Side-chain replacements in a minibinder against the Spo0A C-terminal domain

The target is the C-terminal domain of the sporulation initiation factor Spo0A from Ruminococcus. Its site has a nonpolar centre of valine, leucine and proline side chains, bordered by asparagines, aromatic residues and positively charged groups.

Target sequence: MNNVVAIIVKTLLNLGIAPNTKGYHYLRDVIFMCVTSNEHITNFSKTLYAKLADKYQTSECSIERAVRHAIKSGWYRHNEELAEKIFMNTLQSTNDIPTNSVFISTVSEWIRINCADLL

The starting binder has 84 residues: QNYYDEDEILLYMDEYVKQRQAPNVKRVFRESQKELKKIAKKSTDPEFLTRFYTYMAILETAKGDKKDAEESAKKALEAAKSVQ

Predicted complex (target, then binder):
Amino acid sequence: MNNVVAIIVKTLLNLGIAPNTKGYHYLRDVIFMCVTSNEHITNFSKTLYAKLADKYQTSECSIERAVRHAIKSGWYRHNEELAEKIFMNTLQSTNDIPTNSVFISTVSEWIRINCADLL
Amino acid sequence: QNYYDEDEILLYMDEYVKQRQAPNVKRVFRESQKELKKIAKKSTDPEFLTRFYTYMAILETAKGDKKDAEESAKKALEAAKSVQ
């Protein structure tokens, strides 16, 4: 499991997410749950945000806003080559900032596919 | 309810160091550097502080900030005395 965390940290760094933000910690946790879960996470906003809200003693709305802020503020600092690899099939252009849902699901799936031997 | 874990900060900074020449990593570091230092000032763990400021000195050297790098190196050495 330490390899999974290290992969997530490296991926979030290269997608421009700063480690000193609330949104970073929420993204790290939710992506970890998505990557290590055997379940299809189709309703993750209700389940995953509720788990995060309990863990961090805050509201789901606060988590959603912090995640949104981290993605938006980091989007223009990302490694362009990696962002294209991860989001090429999901975004219409490089100027499209993914939604929270698209970011989480796309990044998690990319990690599952490209790091499967570490899972 | 701490948003940051000192062990996670060290993991993140290890990645910064490994990729310190990458332009995107330089940009992320530049924007987070001051806040990371504020977090470190609140720590009382000399092992964390030794490793944190060692990484910081390496990153500041790669960024070309010799004075900041020297200051961070001095802080790393000072913290290391308390580990021993």

The binder meets the site with its first two helices and the loop preceding them. Its Tyr12 lies against target Val9, Leu13, Pro19 and Tyr24 and hydrogen-bonds to the backbone of target Ile17. All structures and outcomes here come from computation, not experiment.

The predicted outcome of serine in place of Tyr16 and tyrosine in place of Asn24 is a large loss of binding. In the starting binder, Tyr16 of helix 1 rests on target Leu13, while Asn24 of helix 2 hydrogen-bonds to target Asn14 and touches target His78 and Asn79. The variant cannot be placed reliably on the target. Lost nonpolar cover or a disrupted hydrogen bond could be responsible.

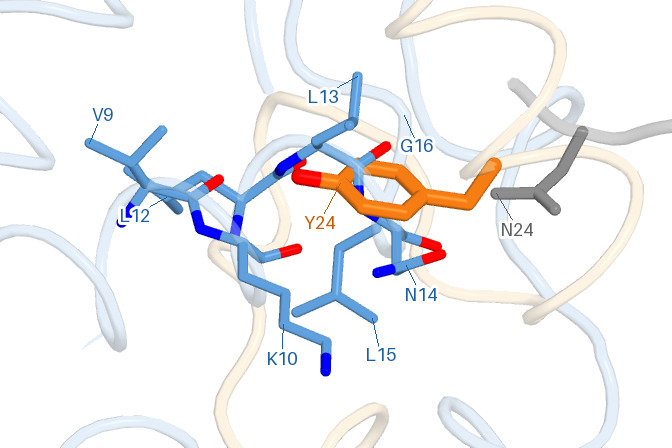
Tyrosine in place of Asn24, overlaid on the earlier pose near target Leu13 and Asn14, with the old side chain gray, the new one orange and target residues blue. Here and below, any dashes link polar atoms that lie close in one sampled model; the text follows the consensus of the predictions, so the two can differ.

With tyrosine in place of Leu11, the binder is predicted to underperform the starting design. Leu11, in helix 1, contacts target Ala6 and Val9, whereas the variant has no dependable pose. These small nonpolar residues may suit leucine better than a larger ring with a polar tip.

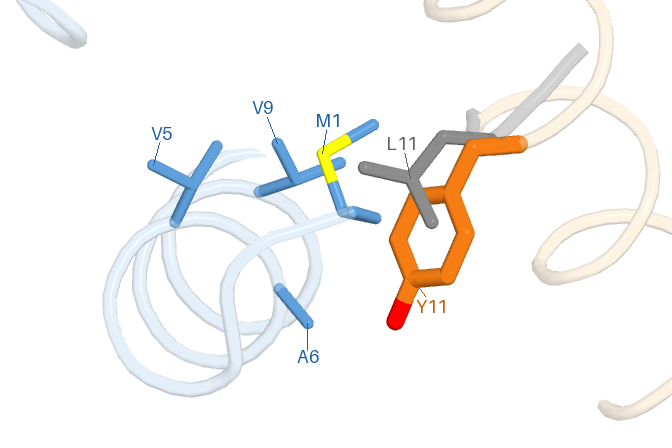
Tyrosine in place of Leu11, with target Met1, Val5, Ala6 and Val9.

Put simply, glutamate in place of Tyr16 and leucine in place of Val25 make the modelled binder stick much less tightly. Both original residues touch target Leu13, one from each helix, and the variant's position is uncertain. A charge beside that leucine is plausibly unfavorable, but its effect cannot be separated from the added bulk at position 25.

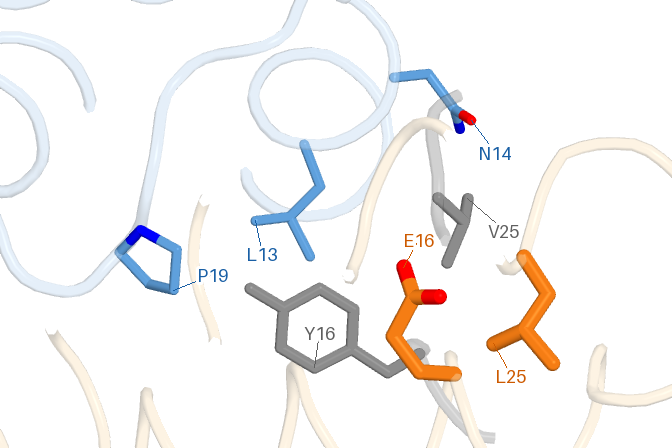
Glutamate in place of Tyr16 and leucine in place of Val25, with target Leu13, Asn14 and Pro19.

The computed outcome of glutamate in place of Asp14 is no real change in binding. This helix 1 position keeps its charge, and neither side chain makes a lasting contact with the target.

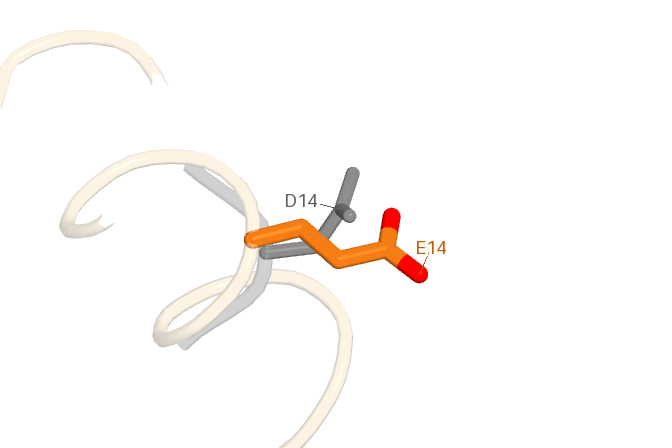
Glutamate in place of Asp14, with no target residue close enough to draw.

With tyrosine in place of Gln19, the binder is predicted to fall far short of the starting design. Gln19, in helix 1, hydrogen-bonds to target Asn14, and no reliable arrangement emerges with tyrosine. The length and amide group of glutamine probably suit that bond.

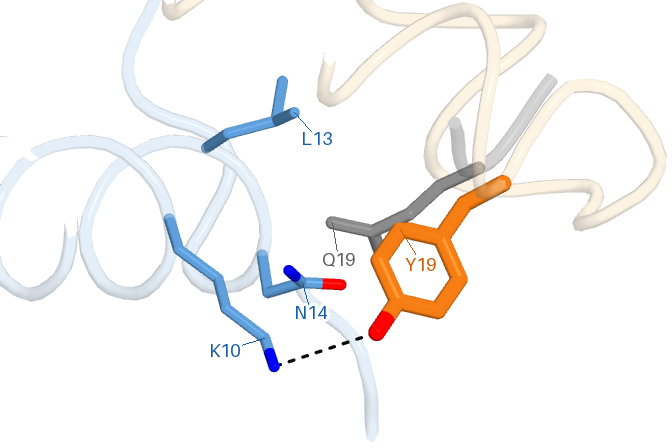
Tyrosine in place of Gln19, with target Lys10, Leu13 and Asn14.

Lysine in place of Glu8 is expected to make the binder hold the target much less tightly. Glu8, in helix 1, forms a salt bridge with target Arg28 and a hydrogen bond with target Tyr24. The variant lacks a trustworthy pose, possibly because lysine brings a positive charge toward the arginine. The starting design remains the best design so far.

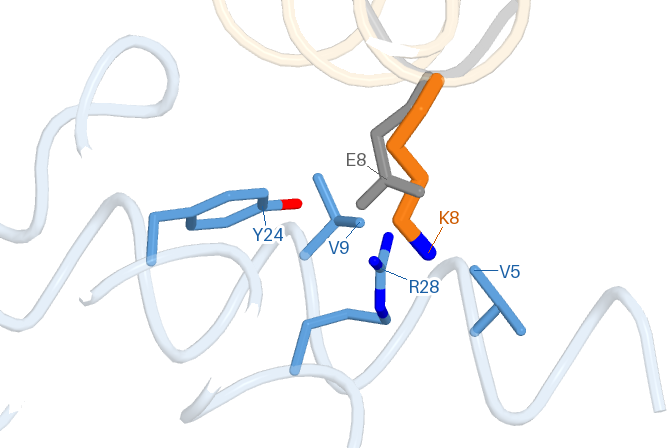
Lysine in place of Glu8, overlaid on the earlier pose near target Tyr24 and Arg28.

The predicted outcome of alanine in place of Glu31 is a gain in binding. Glu31, in helix 2, forms a salt bridge with target Arg77, and alanine gives this up while still touching the arginine. Binder Tyr12 gains a hydrogen bond to the backbone of target Leu13, and binder Leu36 reaches target Pro19. A small, helix-favoring residue may let the binder settle better. Ala31 is carried forward.

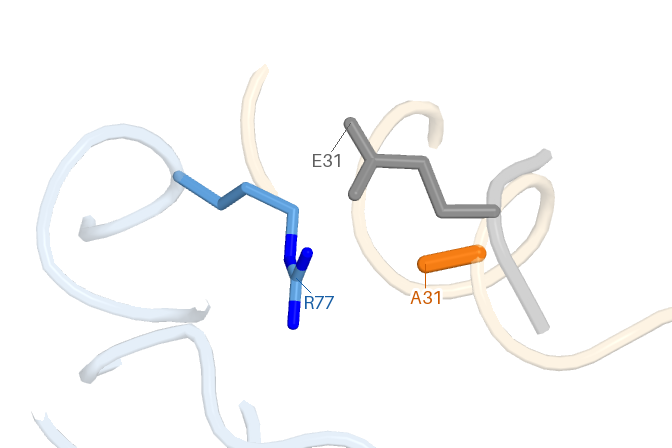
Alanine in place of Glu31, with target Arg77.

With valine in place of Tyr4 and alanine in place of Ser32, the binder is predicted to underperform the best design so far by a wide margin. Tyr4, in the loop, touches target Asn20 and His25 and hydrogen-bonds to the Asn20 backbone, whereas valine only grazes His25. Ser32, in helix 2, rests on target Pro19, which alanine meets only faintly. Binder Tyr12, Asn24 and Val28 also lose contacts, suggesting a wider shift that cannot be assigned to either replacement alone.

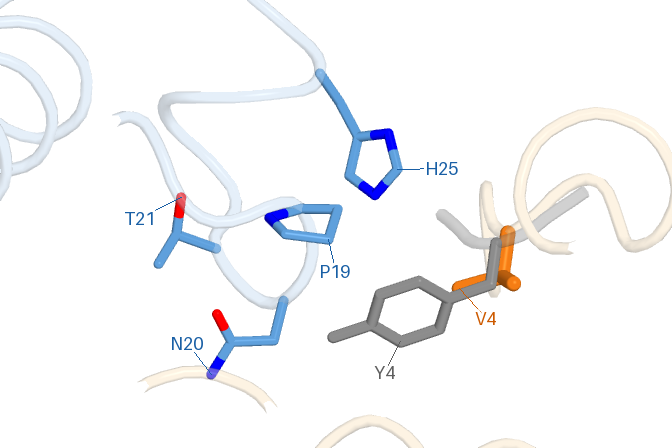
Valine in place of Tyr4, with target Pro19, Asn20, Thr21 and His25.

Put simply, leucine in place of Ile9 and glycine in place of Glu35 make the modelled binder stick far more tightly. In helix 1, Ile9 has no stable contact, but leucine reaches target Pro19. In helix 2, Glu35 lies against target Asn20; glycine hardly meets it, and binder Ile39 now makes that contact. The bond from binder Tyr12 to the target Leu13 backbone disappears. New nonpolar packing, extra room near target Asn20, or both may explain the gain. Both replacements are kept.

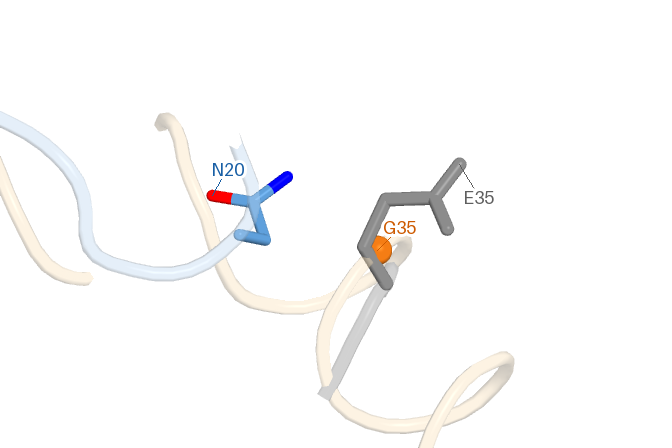
Glycine in place of Glu35, with target Asn20.

The computed outcome of glutamine in place of Tyr4 is essentially unchanged binding. Glutamine gives up the contacts with target Asn20 and His25, and neighboring Tyr3 loses some of its own, while binder Arg27 gains a hydrogen bond to the target His78 backbone. Tyr4 stays but appears dispensable, so removal of its ring alone may not explain the earlier loss with valine and alanine.

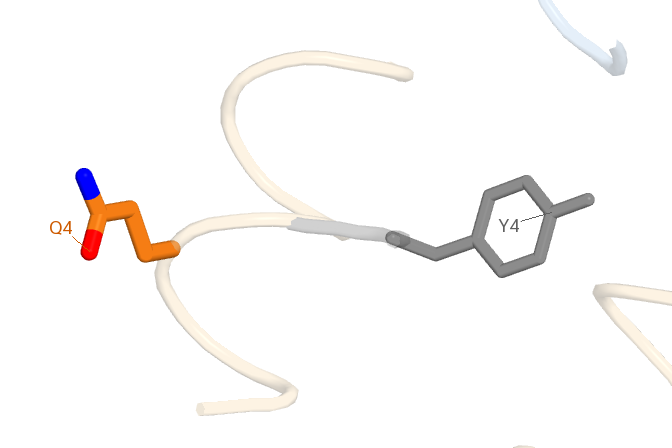
Glutamine in place of Tyr4, with the old binder overlaid on the new pose and no target residue close enough to draw.

With tyrosine in place of Glu8 and isoleucine in place of Lys63, the binder is predicted to match the best design so far. Tyrosine still lies against target Val5 and Arg28 but loses the salt bridge and the hydrogen bond to target Tyr24. Position 63, in helix 3, has no steady contact either way. The salt bridge thus seems optional, pointing to positive charge as the likelier problem with lysine at position 8. Neither replacement is kept.

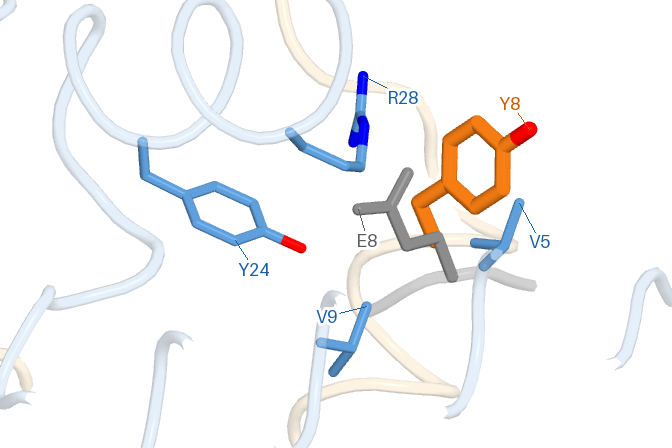
Tyrosine in place of Glu8, with target Val5, Val9, Tyr24 and Arg28.

Leucine in place of Arg27 is expected to leave the binder sticking just as before. Both side chains lean on target Arg77 from helix 2, which suggests that this contact depends more on their hydrocarbon portions than on charge. Arg27 stays.

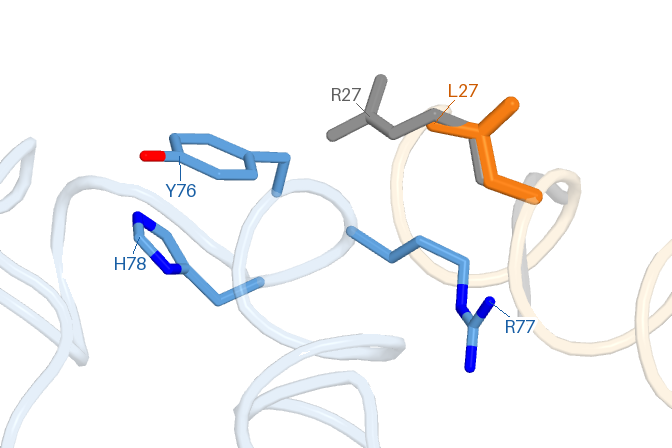
Leucine in place of Arg27, with target Tyr76, Arg77 and His78.

The predicted outcome of threonine in place of Gln19 is a large loss of binding. The hydrogen bond to target Asn14 disappears, and threonine merely brushes target Leu13. Since a shorter polar residue and a larger aromatic one both fare badly, the position appears to need the reach and bonding geometry of glutamine.

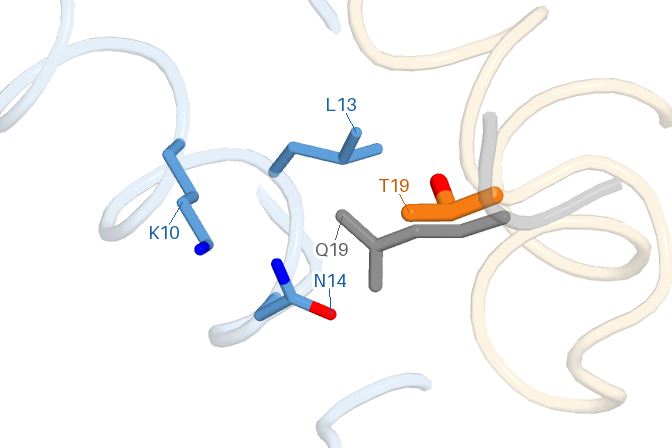
Threonine in place of Gln19, with target Lys10, Leu13 and Asn14.

With methionine in place of Glu15, the modelled binder is level with the best design so far. Glu15, in helix 1, touches target Lys10, and methionine extends the contact to target Ala6 and Val9. Binder Arg27 also bonds to the target His78 backbone. The contacts do not explain why no benefit follows, and Glu15 is retained.

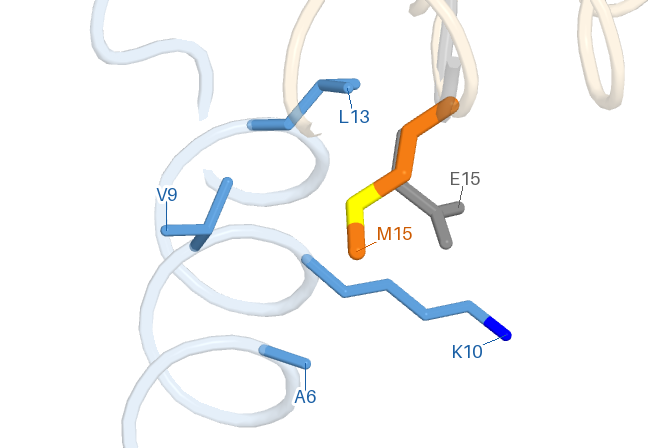
Methionine in place of Glu15, with target Ala6, Val9, Lys10 and Leu13.

Put simply, lysine in place of Ala73 leaves the predicted grip on the target as it was. The position lies in helix 4, where neither residue steadily engages the target, and alanine stays.

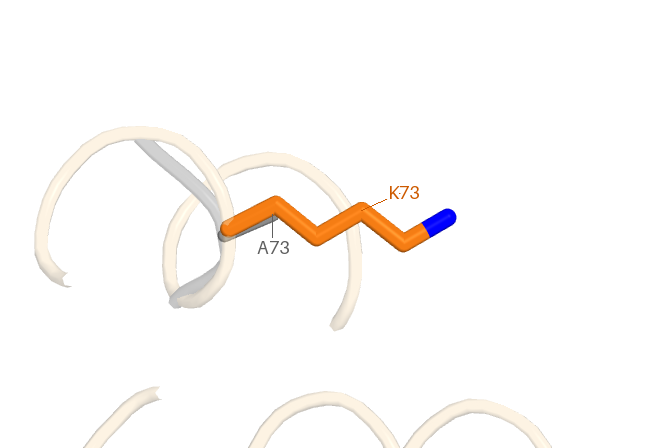
Lysine in place of Ala73, with no target residue close enough to draw.

The computed outcome of methionine in place of Tyr16 is a gain in binding. Both residues rest on target Leu13. Binder Leu11 regains contact with target Val9 and binder Arg27 bonds to the target His78 backbone, while binder Val28 and Ser32 part from target Ala18 and Pro19, respectively. Flexible methionine may fit the leucine better while keeping the nonpolar cover that serine and glutamate would lack. Met16 is kept.

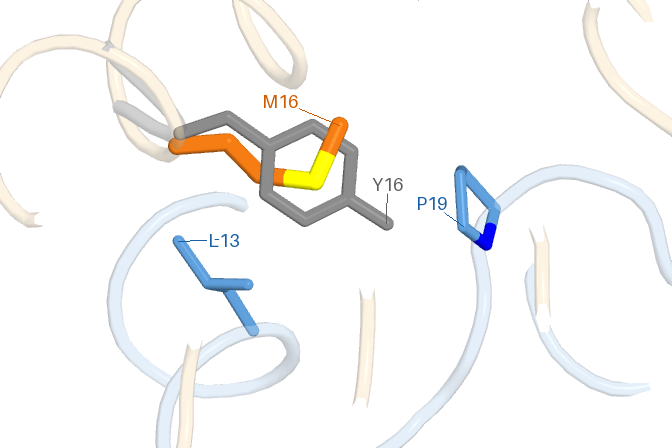
Methionine in place of Tyr16, with target Leu13 and Pro19.

The best design overall combines Leu9, Met16, Ala31 and Gly35. It is predicted to bind far better than the start, with a confidently modelled interface.

Final sequence: QNYYDEDELLLYMDEMVKQRQAPNVKRVFRASQKGLKKIAKKSTDPEFLTRFYTYMAILETAKGDKKDAEESAKKALEAAKSVQ

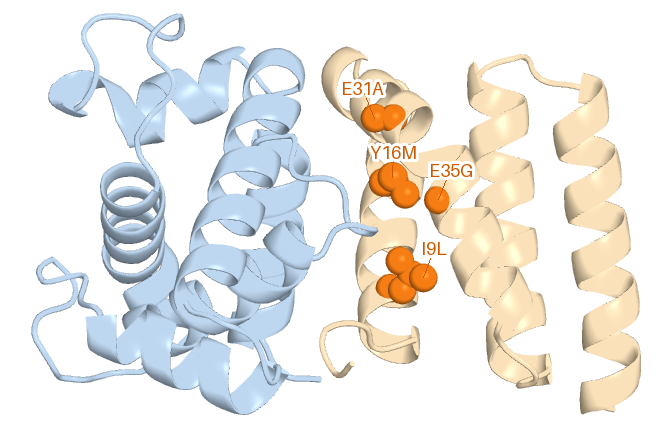
The final complex, with the target pale blue, the binder pale orange and side chains that differ from the start as orange spheres.

The predictions favor a binder that covers target Val9, Leu13 and Pro19 with largely nonpolar side chains: leucine at 9 and 11, tyrosine at 12, methionine at 16, and valine at 25 and 28. The case for Tyr12 and Val28 rests on contacts alone. Beside this patch, they favor amides that hydrogen-bond to target Asn14, most clearly binder Gln19 and probably Asn24. Along helix 2 they prefer alanine at 31 to a salt-bridging glutamate, and they favor glycine at 35 when it accompanies Leu9.

Binder position 8 accepts glutamate or tyrosine, and positions 15 and 27 tolerate the nonpolar residues tried. The predictions argue against positive charge at 8, tyrosine at 11, and tyrosine or threonine at 19. On the weaker evidence of paired replacements, they also disfavor small polar or acidic residues at 16, and valine at 4 combined with alanine at 32.